A binder for the PTS EIIA type-1 domain-containing protein from Selenomonadaceae faces a surface of mixed chemistry. Nonpolar side chains, which favor burial, lie beside charges and backbone groups that need polar partners when water is displaced. Here a nanobody must accommodate both.

Target sequence: MSKHRYESLPKRQFYIDKTQKVVIINVRFKGVTVRQALPRSLRRAQAYGDVCFLLHRKVVFRMSFLQIFKRGPQAKHPKEVRENVVYAPVEGELIPLGQVDDEAFASGSLGNGCAIRPTDGTVYAPVSGTVKMVFPTGHAVGIVSTAGMELLIHVGLNTVEMNGAGFHALVSAGQTVQVGVPLLTFDRAKIREAGYDSTVIMVVGNDKDFPPFQMRPSRTVAAMAEAFSF

Starting nanobody: QVQLQESGGGLVQPGGSLRLSCAASGSILTIFIMGWYRQTPGNQRELVATIRMFDSTYYADSLKGRFTISRENAENTVYLQMNSLKPEDTAIYYCKYLVTTTRGSFHDYWGQGTQVTVSS

Folding the sequences together gives this model.
Amino acid sequence: MSKHRYESLPKRQFYIDKTQKVVIINVRFKGVTVRQALPRSLRRAQAYGDVCFLLHRKVVFRMSFLQIFKRGPQAKHPKEVRENVVYAPVEGELIPLGQVDDEAFASGSLGNGCAIRPTDGTVYAPVSGTVKMVFPTGHAVGIVSTAGMELLIHVGLNTVEMNGAGFHALVSAGQTVQVGVPLLTFDRAKIREAGYDSTVIMVVGNDKDFPPFQMRPSRTVAAMAEAFSF
Amino acid sequence: QVQLQESGGGLVQPGGSLRLSCAASGSILTIFIMGWYRQTPGNQRELVATIRMFDSTYYADSLKGRFTISRENAENTVYLQMNSLKPEDTAIYYCKYLVTTTRGSFHDYWGQGTQVTVSS
Repeated sequence: MSKHRYESLPKRQFYIDKTQKVVIINVRFKGVTVRQALPRSLRRAQAYGDVCFLLHRKVVFRMSFLQIFKRGPQAKHPKEVRENVVYAPVEGELIPLGQVDDEAFASGSLGNGCAIRPTDGTVYAPVSGTVKMVFPTGHAVGIVSTAGMELLIHVGLNTVEMNGAGFHALVSAGQTVQVGVPLLTFDRAKIREAGYDSTVIMVVGNDKDFPPFQMRPSRTVAAMAEAFSF
Repeated sequence: QVQLQESGGGLVQPGGSLRLSCAASGSILTIFIMGWYRQTPGNQRELVATIRMFDSTYYADSLKGRFTISRENAENTVYLQMNSLKPEDTAIYYCKYLVTTTRGSFHDYWGQGTQVTVSS
């Protein structure tokens, strides 16, 4: 017997209510997010029928946990956040802007930064700050960091032409984010099948207001590895 | 297609002021950068000022304090307020927008230019 209606909370966050000794989790299924309060011990039966609940405790928790995997991604917070570091927003191959096949990015007209040839389809916040813009097609996000850096994160080249196909924004303009929070997802296969380059580009539009930053060496990176520092 | 139209140029005496404006029309999805450049005969266009989508501004060092760039988002219009004008400010002033269109590419568009002449 489910005693609680789930409420919408940030995805995959666990919250321990010390007054009630429960774990509160977000559970999403087919775009519906519910908040579930679970006992800290999953061995104890709740008022849901003795045999069904006890036999269900591992399966229901695993089934609910598997339903969580049908939702969007989990946050990837760096172990130690340094304010002079901008983190890689996506897993992949970190490359200099000069290798991007787009003159506006490669020339630095949109600012200094880096690019990543992605191996995964989740974009994470490379800094803590405020989301200033989410493009209507969901392929790009603008963030102003707590230090005042104006970042543009742009997924792919010419991908605005896909009219949002395969892109899902996970944040809204005005939202405050911490480094490592998911910003958007994108379908790499759909981008490739449509004939577009999926390279993720990150640029700092007001780069001249900061000390010259240095890109870390080109390499394969996990999301939230160090991309550049200043 | 995007078209830019400058206005506000003209003849002014030293110490005077002018306000240039540049309005964009056409199929614009997002404007990333609006800027002003100027060109004297025999020289390359030089940057005067830019304003970015989140309103940060940049000015050429020699022009700081006399010129102010601003914009009106509802009308896709950028302005250059020029005060304390000097004869060396005489030039053709061009606006430039960096935008995305329905074609998805980043494109620079230039206006045709407006003459500013500072002379006694």

All structures and outcomes below are model predictions rather than measurements. Numbering is sequential along each chain, not by an antibody scheme. Every mutation is in the binder, and each mutant is compared with the parent sequence, the best design up to that point.

## Mutant 1

The mutations are p.Tyr58Asp in CDR2, and p.Gly104Leu and p.Ser105Leu in CDR3. Tyr58 rests against target Lys208, Gly104 skirts target Val160, and Ser105 hydrogen-bonds to target Asn158.

The predicted effect is negative, so the parent sequence stays. Asp58 and Leu104 find no steady partner, and Leu105 cannot supply the hydroxyl's bond. Aspartate may be too short to reach the lysine.

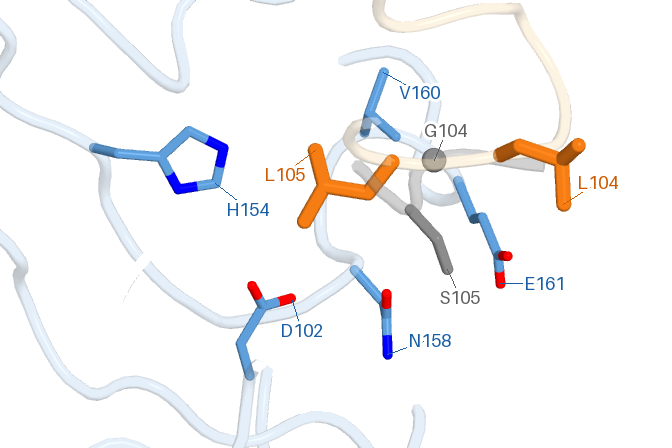
p.Ser105Leu and p.Gly104Leu near target Asn158 and Val160, with old side chains gray, new ones orange and target residues blue. Each close-up shows one of several predicted models, with close polar atoms joined by dashes; the text counts only contacts that most of the models share.

## Mutant 2

Next come p.Leu29Phe and p.Phe32Tyr in CDR1, with p.Tyr58Glu. Leu29 only grazes target Val160, Phe32 lies against target Leu110, Phe135 and Leu152, and Tyr58 meets target Lys208.

This is a better predicted binder and becomes the parent sequence. Phe29 spreads across target Phe135, Thr137, His139 and Val160, while Tyr32 keeps the old packing. Glu58, longer than aspartate, forms a salt bridge with target Lys208. Both added burial and charge pairing plausibly help.

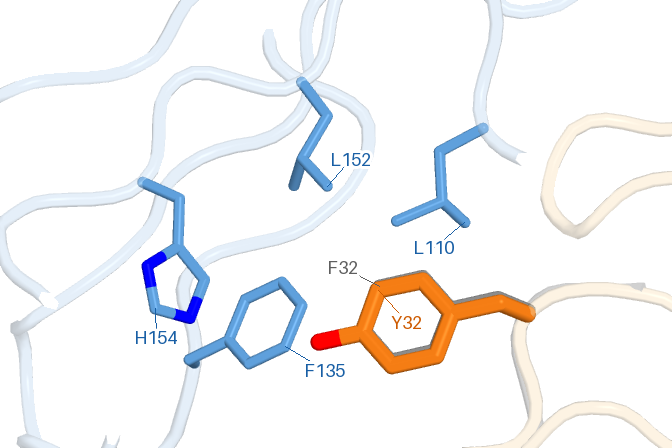
p.Phe32Tyr beside target Leu110, Phe135 and Leu152.

## Mutant 3

This mutant combines p.Phe29Tyr with p.Thr100Leu in CDR3. Phe29 covers the patch around target Phe135, whereas Thr100 has no stable contact.

The pair is predicted to be advantageous and is carried forward. Tyr29 hydrogen-bonds to target Thr137, and Leu100 settles against target Phe135 and Val160, probably shielding more nonpolar surface. Binder Tyr32 leaves target Phe135 but bonds to the backbone of target Leu110.

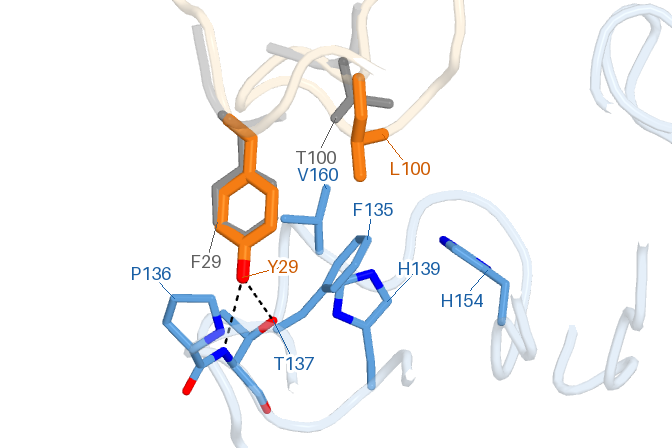
p.Phe29Tyr and p.Thr100Leu around target Phe135, Thr137 and Val160.

## Mutant 4

Here p.Tyr29Phe joins p.Ile33Arg in CDR1 and p.Phe54Met in CDR2. Tyr29 bonds to target Thr137, Ile33 brushes target Ser109, and Phe54 lies on target strand residues including Met133, Gly142 and Val144.

The mutant is predicted to bind more tightly and becomes the parent sequence. Phe29 keeps its packing without the hydroxyl's bonds, and Arg33 hydrogen-bonds to the backbone of target Ser109. Met54 trades target Met133 for Ile143 and Leu151, perhaps because a flexible chain follows the strands better. Binder Asp55 also gains a salt bridge with target Lys132.

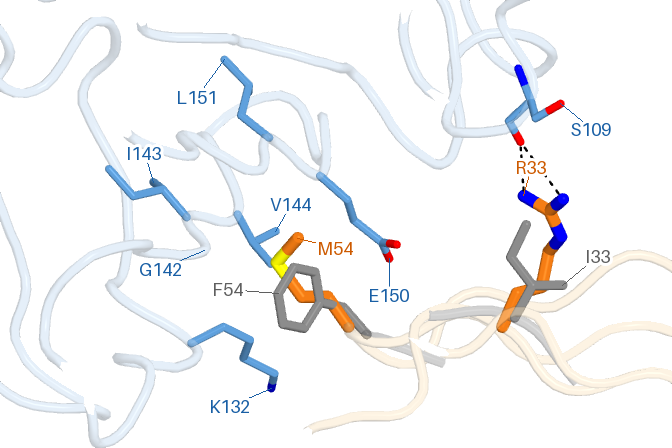
p.Phe54Met and p.Ile33Arg with target Ser109, Ile143, Val144 and Leu151.

## Mutant 5

The mutations are p.Ser56Thr in CDR2 and p.Thr101Arg in CDR3. Ser56 bonds to target Glu150 through side chain and backbone, and Thr101 lies at the fringe of target Val160.

They are predicted to be tolerated, with no real gain, so the parent sequence stands. Threonine retains a hydroxyl and both bonds, and Arg101 remains peripheral. Small contact gains may offset the loss of binder Asp55's salt bridge.

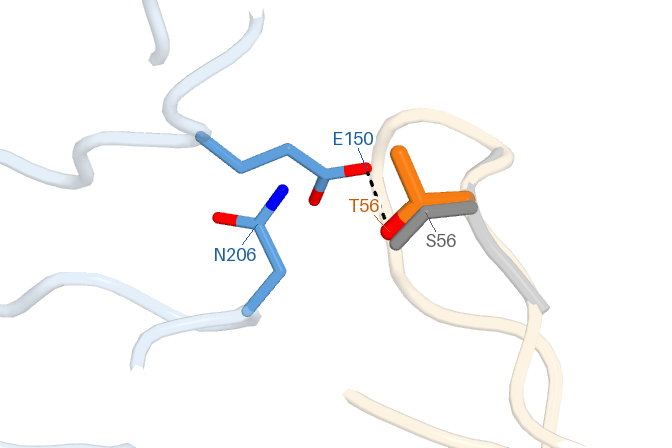
p.Ser56Thr beside target Glu150 and Asn206.

## Mutant 6

Now p.Phe29Leu accompanies p.Leu98Tyr and p.Ser105Leu in CDR3. Phe29 spans the patch from target Phe135 to Val160, Leu98 touches target Leu110, and Ser105 by now only grazes target Asn158.

The combination is predicted to be severely damaging and is dropped. Leu29 reaches only target Val160, Leu105 has no steady contact, and binder Tyr32 and Leu100 lose interactions. Tyr98's new bond to target Ser109 apparently cannot make up for this.

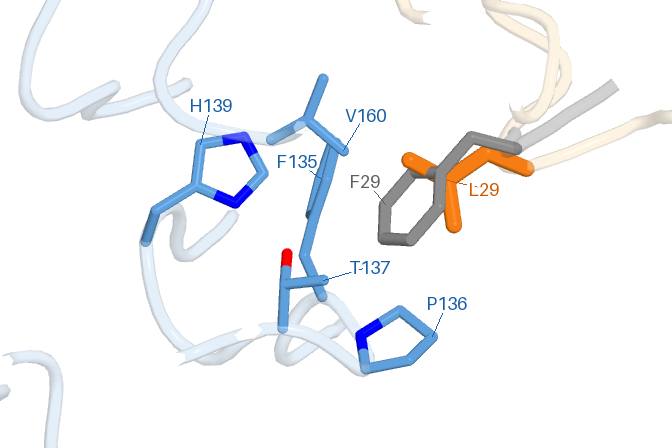
p.Phe29Leu against target Phe135, His139 and Val160.

## Mutant 7

This mutant carries p.Arg52Lys in CDR2, p.Leu98Tyr and p.Leu100Ile. Arg52 hydrogen-bonds to the backbone of target Gly205, while Leu98 and Leu100 meet target Leu110 and Phe135, respectively.

It is a poorer predicted binder and is not kept. Ile100 preserves its contact, but Tyr98 scarcely reaches the target, and Lys52 lies against target Gly205 without bonding. Positive charge alone may not replace arginine's hydrogen-bonding geometry.

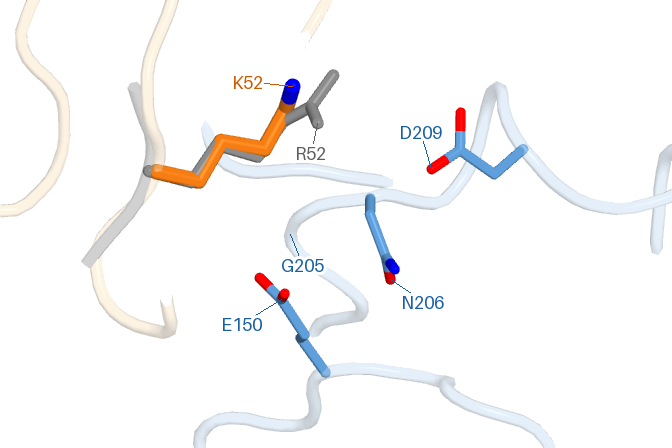
p.Arg52Lys near target Gly205 and Asn206.

## Mutant 8

The mutations are p.Arg33Trp, p.Arg52Ser and p.Gly104Gln. The arginines bond to the target backbone at Ser109 and Gly205, respectively, and Gly104 skims target Asn158, Val160 and Glu161.

By the model, this mutant is much less likely to bind, and it is discarded. Trp33 has no lasting contact, Ser52 bonds instead to target Glu150, and Gln104 packs where glycine only skimmed. Losing both backbone anchors probably outweighs these additions.

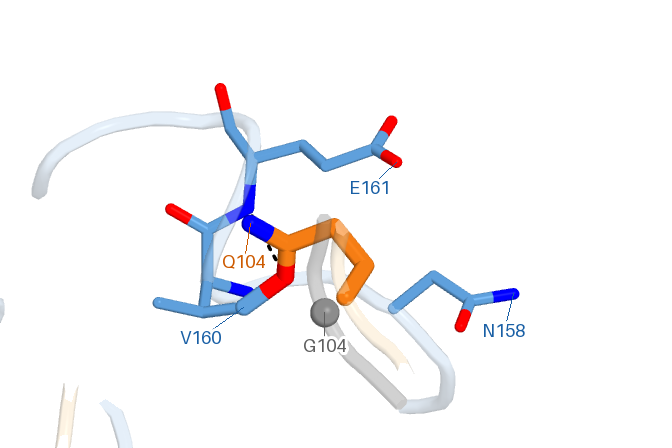
p.Gly104Gln beside target Asn158, Val160 and Glu161.

## Mutant 9

Here p.Leu98Ile is paired with p.Gly104Leu. Leu98 rests on target Leu110, and Gly104 sits just off target Val160.

Binding is predicted to be weaker, leaving the parent sequence in place. Ile98 keeps its partner. Leu104 meets target His139 and Val160, while binder Phe29 loses that histidine, suggesting competition for space. Replacing glycine may also restrict the loop.

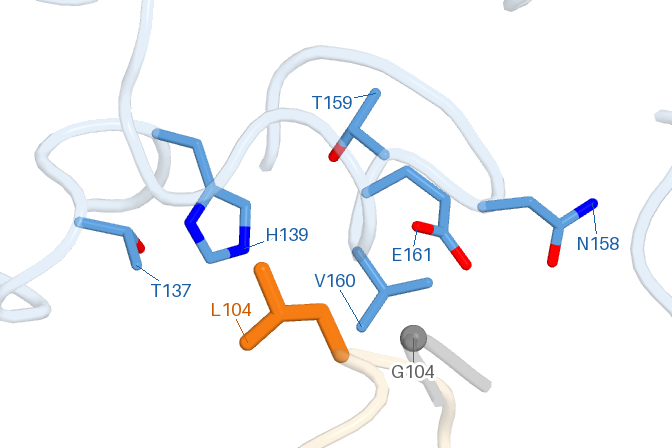
p.Gly104Leu near target His139 and Val160.

## Mutant 10

Next are p.Met53Leu in CDR2 and p.Arg103Asn in CDR3. Met53 contacts target Met133 and Phe135, and Arg103 hovers near target Glu161.

The predicted effect is negative, and neither is retained. Leu53 keeps the same partners and Asn103 stays marginal, although binder Leu100 slips off target Phe135. The contacts offer no clear explanation.

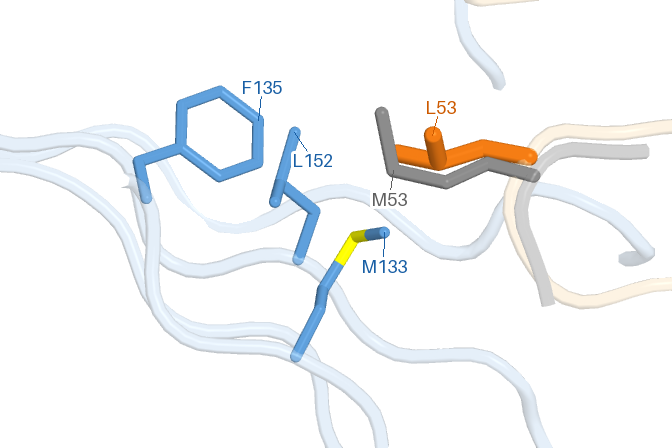
p.Met53Leu against target Met133 and Phe135.

## Mutant 11

This mutant combines p.Phe29Trp, p.Tyr32Asn and p.Ser56Asn. Phe29 covers target Phe135 and its neighbors, Tyr32 packs against and bonds to target Leu110, and Ser56 holds target Glu150.

It is a far poorer predicted binder and is set aside. No reliable bound arrangement emerges, so new contacts cannot be assigned. Altering several anchors together may be too disruptive, but no single mutation can be blamed.

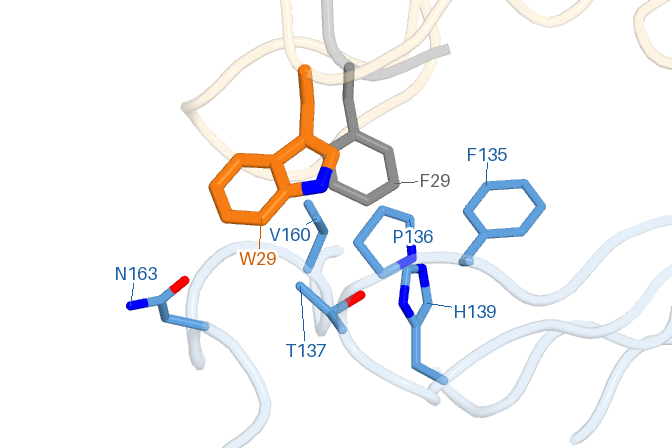
p.Phe29Trp with target Phe135, Thr137 and His139.

## Mutant 12

CDR3 receives p.Leu100Pro, p.Arg103Leu and p.Phe106Tyr. Leu100 touches target Phe135, Arg103 is peripheral, and Phe106 lies against target Phe105 and Leu110.

The set is predicted to be strongly damaging and is dropped. Pro100 loses steady contact, Leu103 remains marginal, and Tyr106 shifts to target Ala104 and Ser109, bonding to the serine. Binder Tyr32 also loses its hydrogen bond. Proline may distort the loop, while the added hydroxyl may draw the ring from its nonpolar seat.

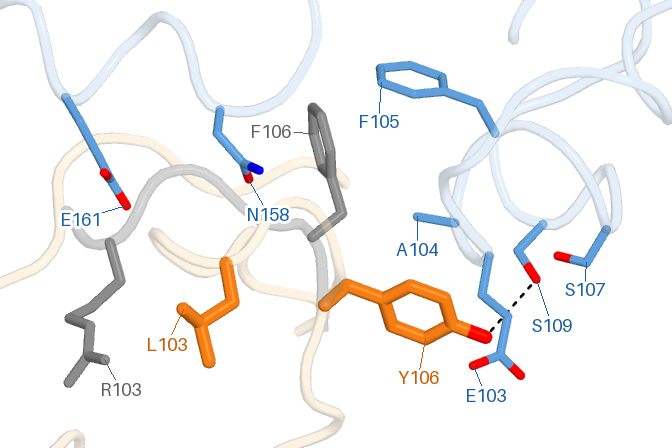
p.Phe106Tyr and p.Arg103Leu near target Ala104, Phe105, Ser109 and Asn158.

## Mutant 13

The mutations are p.Phe29Tyr, p.Leu100Met and p.Thr101Leu. Phe29 and Leu100 share target Phe135, and Thr101 brushes target Val160.

The predicted effect is neutral, so the parent sequence is unchanged. Tyr29 again bonds to target Thr137, Met100 touches target Phe135 and Val160, and Leu101 stays at the edge. The ring at position 29 seems to matter more than its hydroxyl.

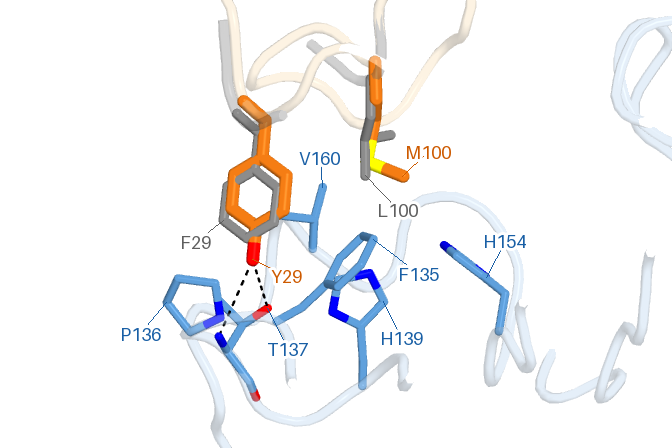
p.Phe29Tyr and p.Leu100Met around target Phe135, Thr137 and Val160.

## Mutant 14

Here p.Arg33Tyr comes with p.Met53Leu and p.Gly104Arg. Arg33 bonds to the backbone of target Ser109, Met53 contacts target Met133 and Phe135, and Gly104 lies near target Glu161.

The mutant is predicted to bind much more weakly and is not kept. Tyr33 merely grazes the serine, Leu53 keeps its partners, and Arg104 meets the glutamate without forming a salt bridge. The lost backbone bond is a plausible contributor.

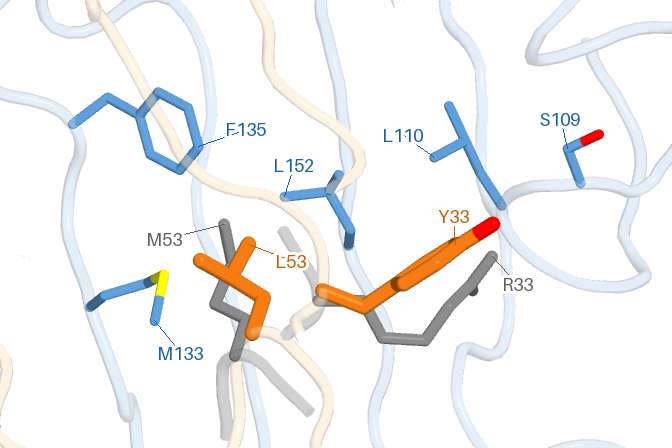
p.Met53Leu and p.Arg33Tyr with target Ser109, Met133 and Phe135.

## Mutant 15

This mutant carries p.Met53Phe, p.Met54Tyr and p.Gly104His. The methionines cover the target surface around Met133 and Val144, while Gly104 makes only glancing contact.

The predicted effect is strongly negative, and the parent sequence stays. Phe53 adds target Gly142, Tyr54 bonds to the backbone of target Leu151 and Leu152, and His104 remains marginal. However, binder Arg52 switches from target Gly205 to Glu150, Asp55 loses its salt bridge, and Ser56 loses its backbone bond. Adjacent rings may push CDR2 out of position.

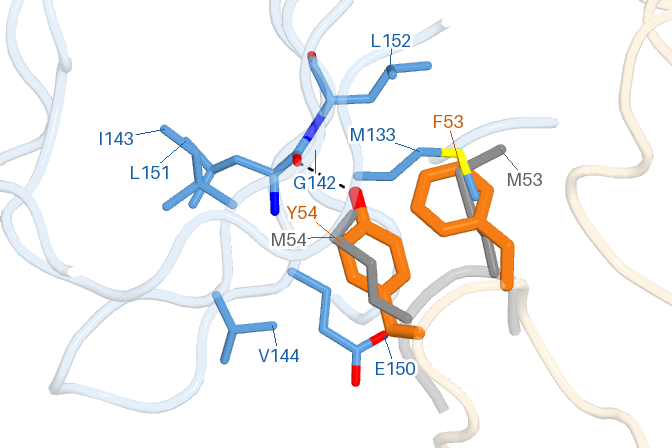
p.Met54Tyr and p.Met53Phe against target Met133, Gly142, Leu151 and Leu152.

## Mutant 16

The mutations are p.Phe29Ser, p.Met54Phe and p.Glu58Tyr. Phe29 covers the patch around target Phe135, Met54 lies along the target strands, and Glu58 pairs with target Lys208.

By the model, this mutant is less likely to bind, and it is discarded. Ser29 has no steady contact, Phe54 exchanges target Ile143 and Leu151 for Met133, and Tyr58 packs without a charge. Binder Arg52 and Asp55 lose their polar links too, so the cost is probably shared.

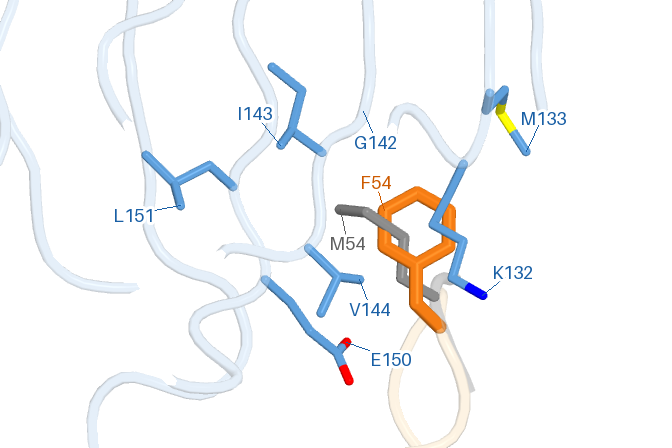
p.Met54Phe near target Met133, Ile143, Val144 and Leu151.

## What the target asks of a binder

The best design is mutant 4, a far better predicted binder than the start, with a confidently modelled interface. It carries p.Leu29Phe, p.Phe32Tyr, p.Ile33Arg, p.Phe54Met, p.Tyr58Glu and p.Thr100Leu.

Final sequence: QVQLQESGGGLVQPGGSLRLSCAASGSIFTIYRMGWYRQTPGNQRELVATIRMMDSTEYADSLKGRFTISRENAENTVYLQMNSLKPEDTAIYYCKYLVLTTRGSFHDYWGQGTQVTVSS

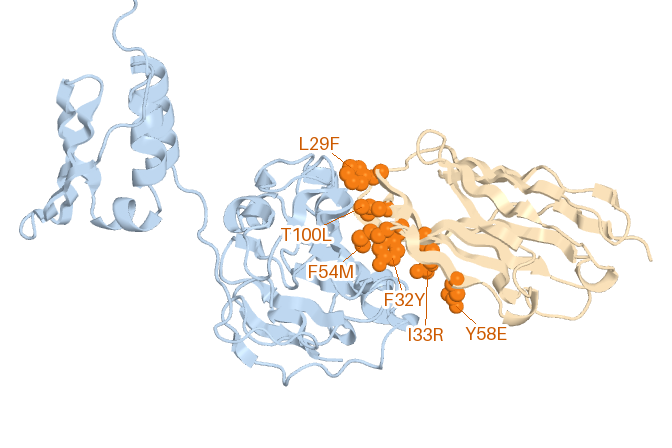
The final complex, with the target pale blue, the binder pale orange and side chains that differ from the start as orange spheres.

Because mutations came in groups, individual preferences remain inferences. The predictions favor phenylalanine or tyrosine at binder position 29 and leucine or methionine at 100, covering the patch around target Phe135. Binder Tyr32, Leu98 and Phe106 gather around target Leu110, and flexible methionines at 53 and 54 suit the target strands.

Around this packing, the predictions favor arginines at binder positions 33 and 52 for the backbone of target Ser109 and Gly205, a small hydroxyl side chain at 56 for target Glu150, and acidic residues at 55 and 58 for target Lys132 and Lys208, with glutamate's reach at 58. They disfavor mutants that shrink position 29, replace either arginine, put rings at both 53 and 54, introduce proline at 100 or give Gly104 a bulky side chain.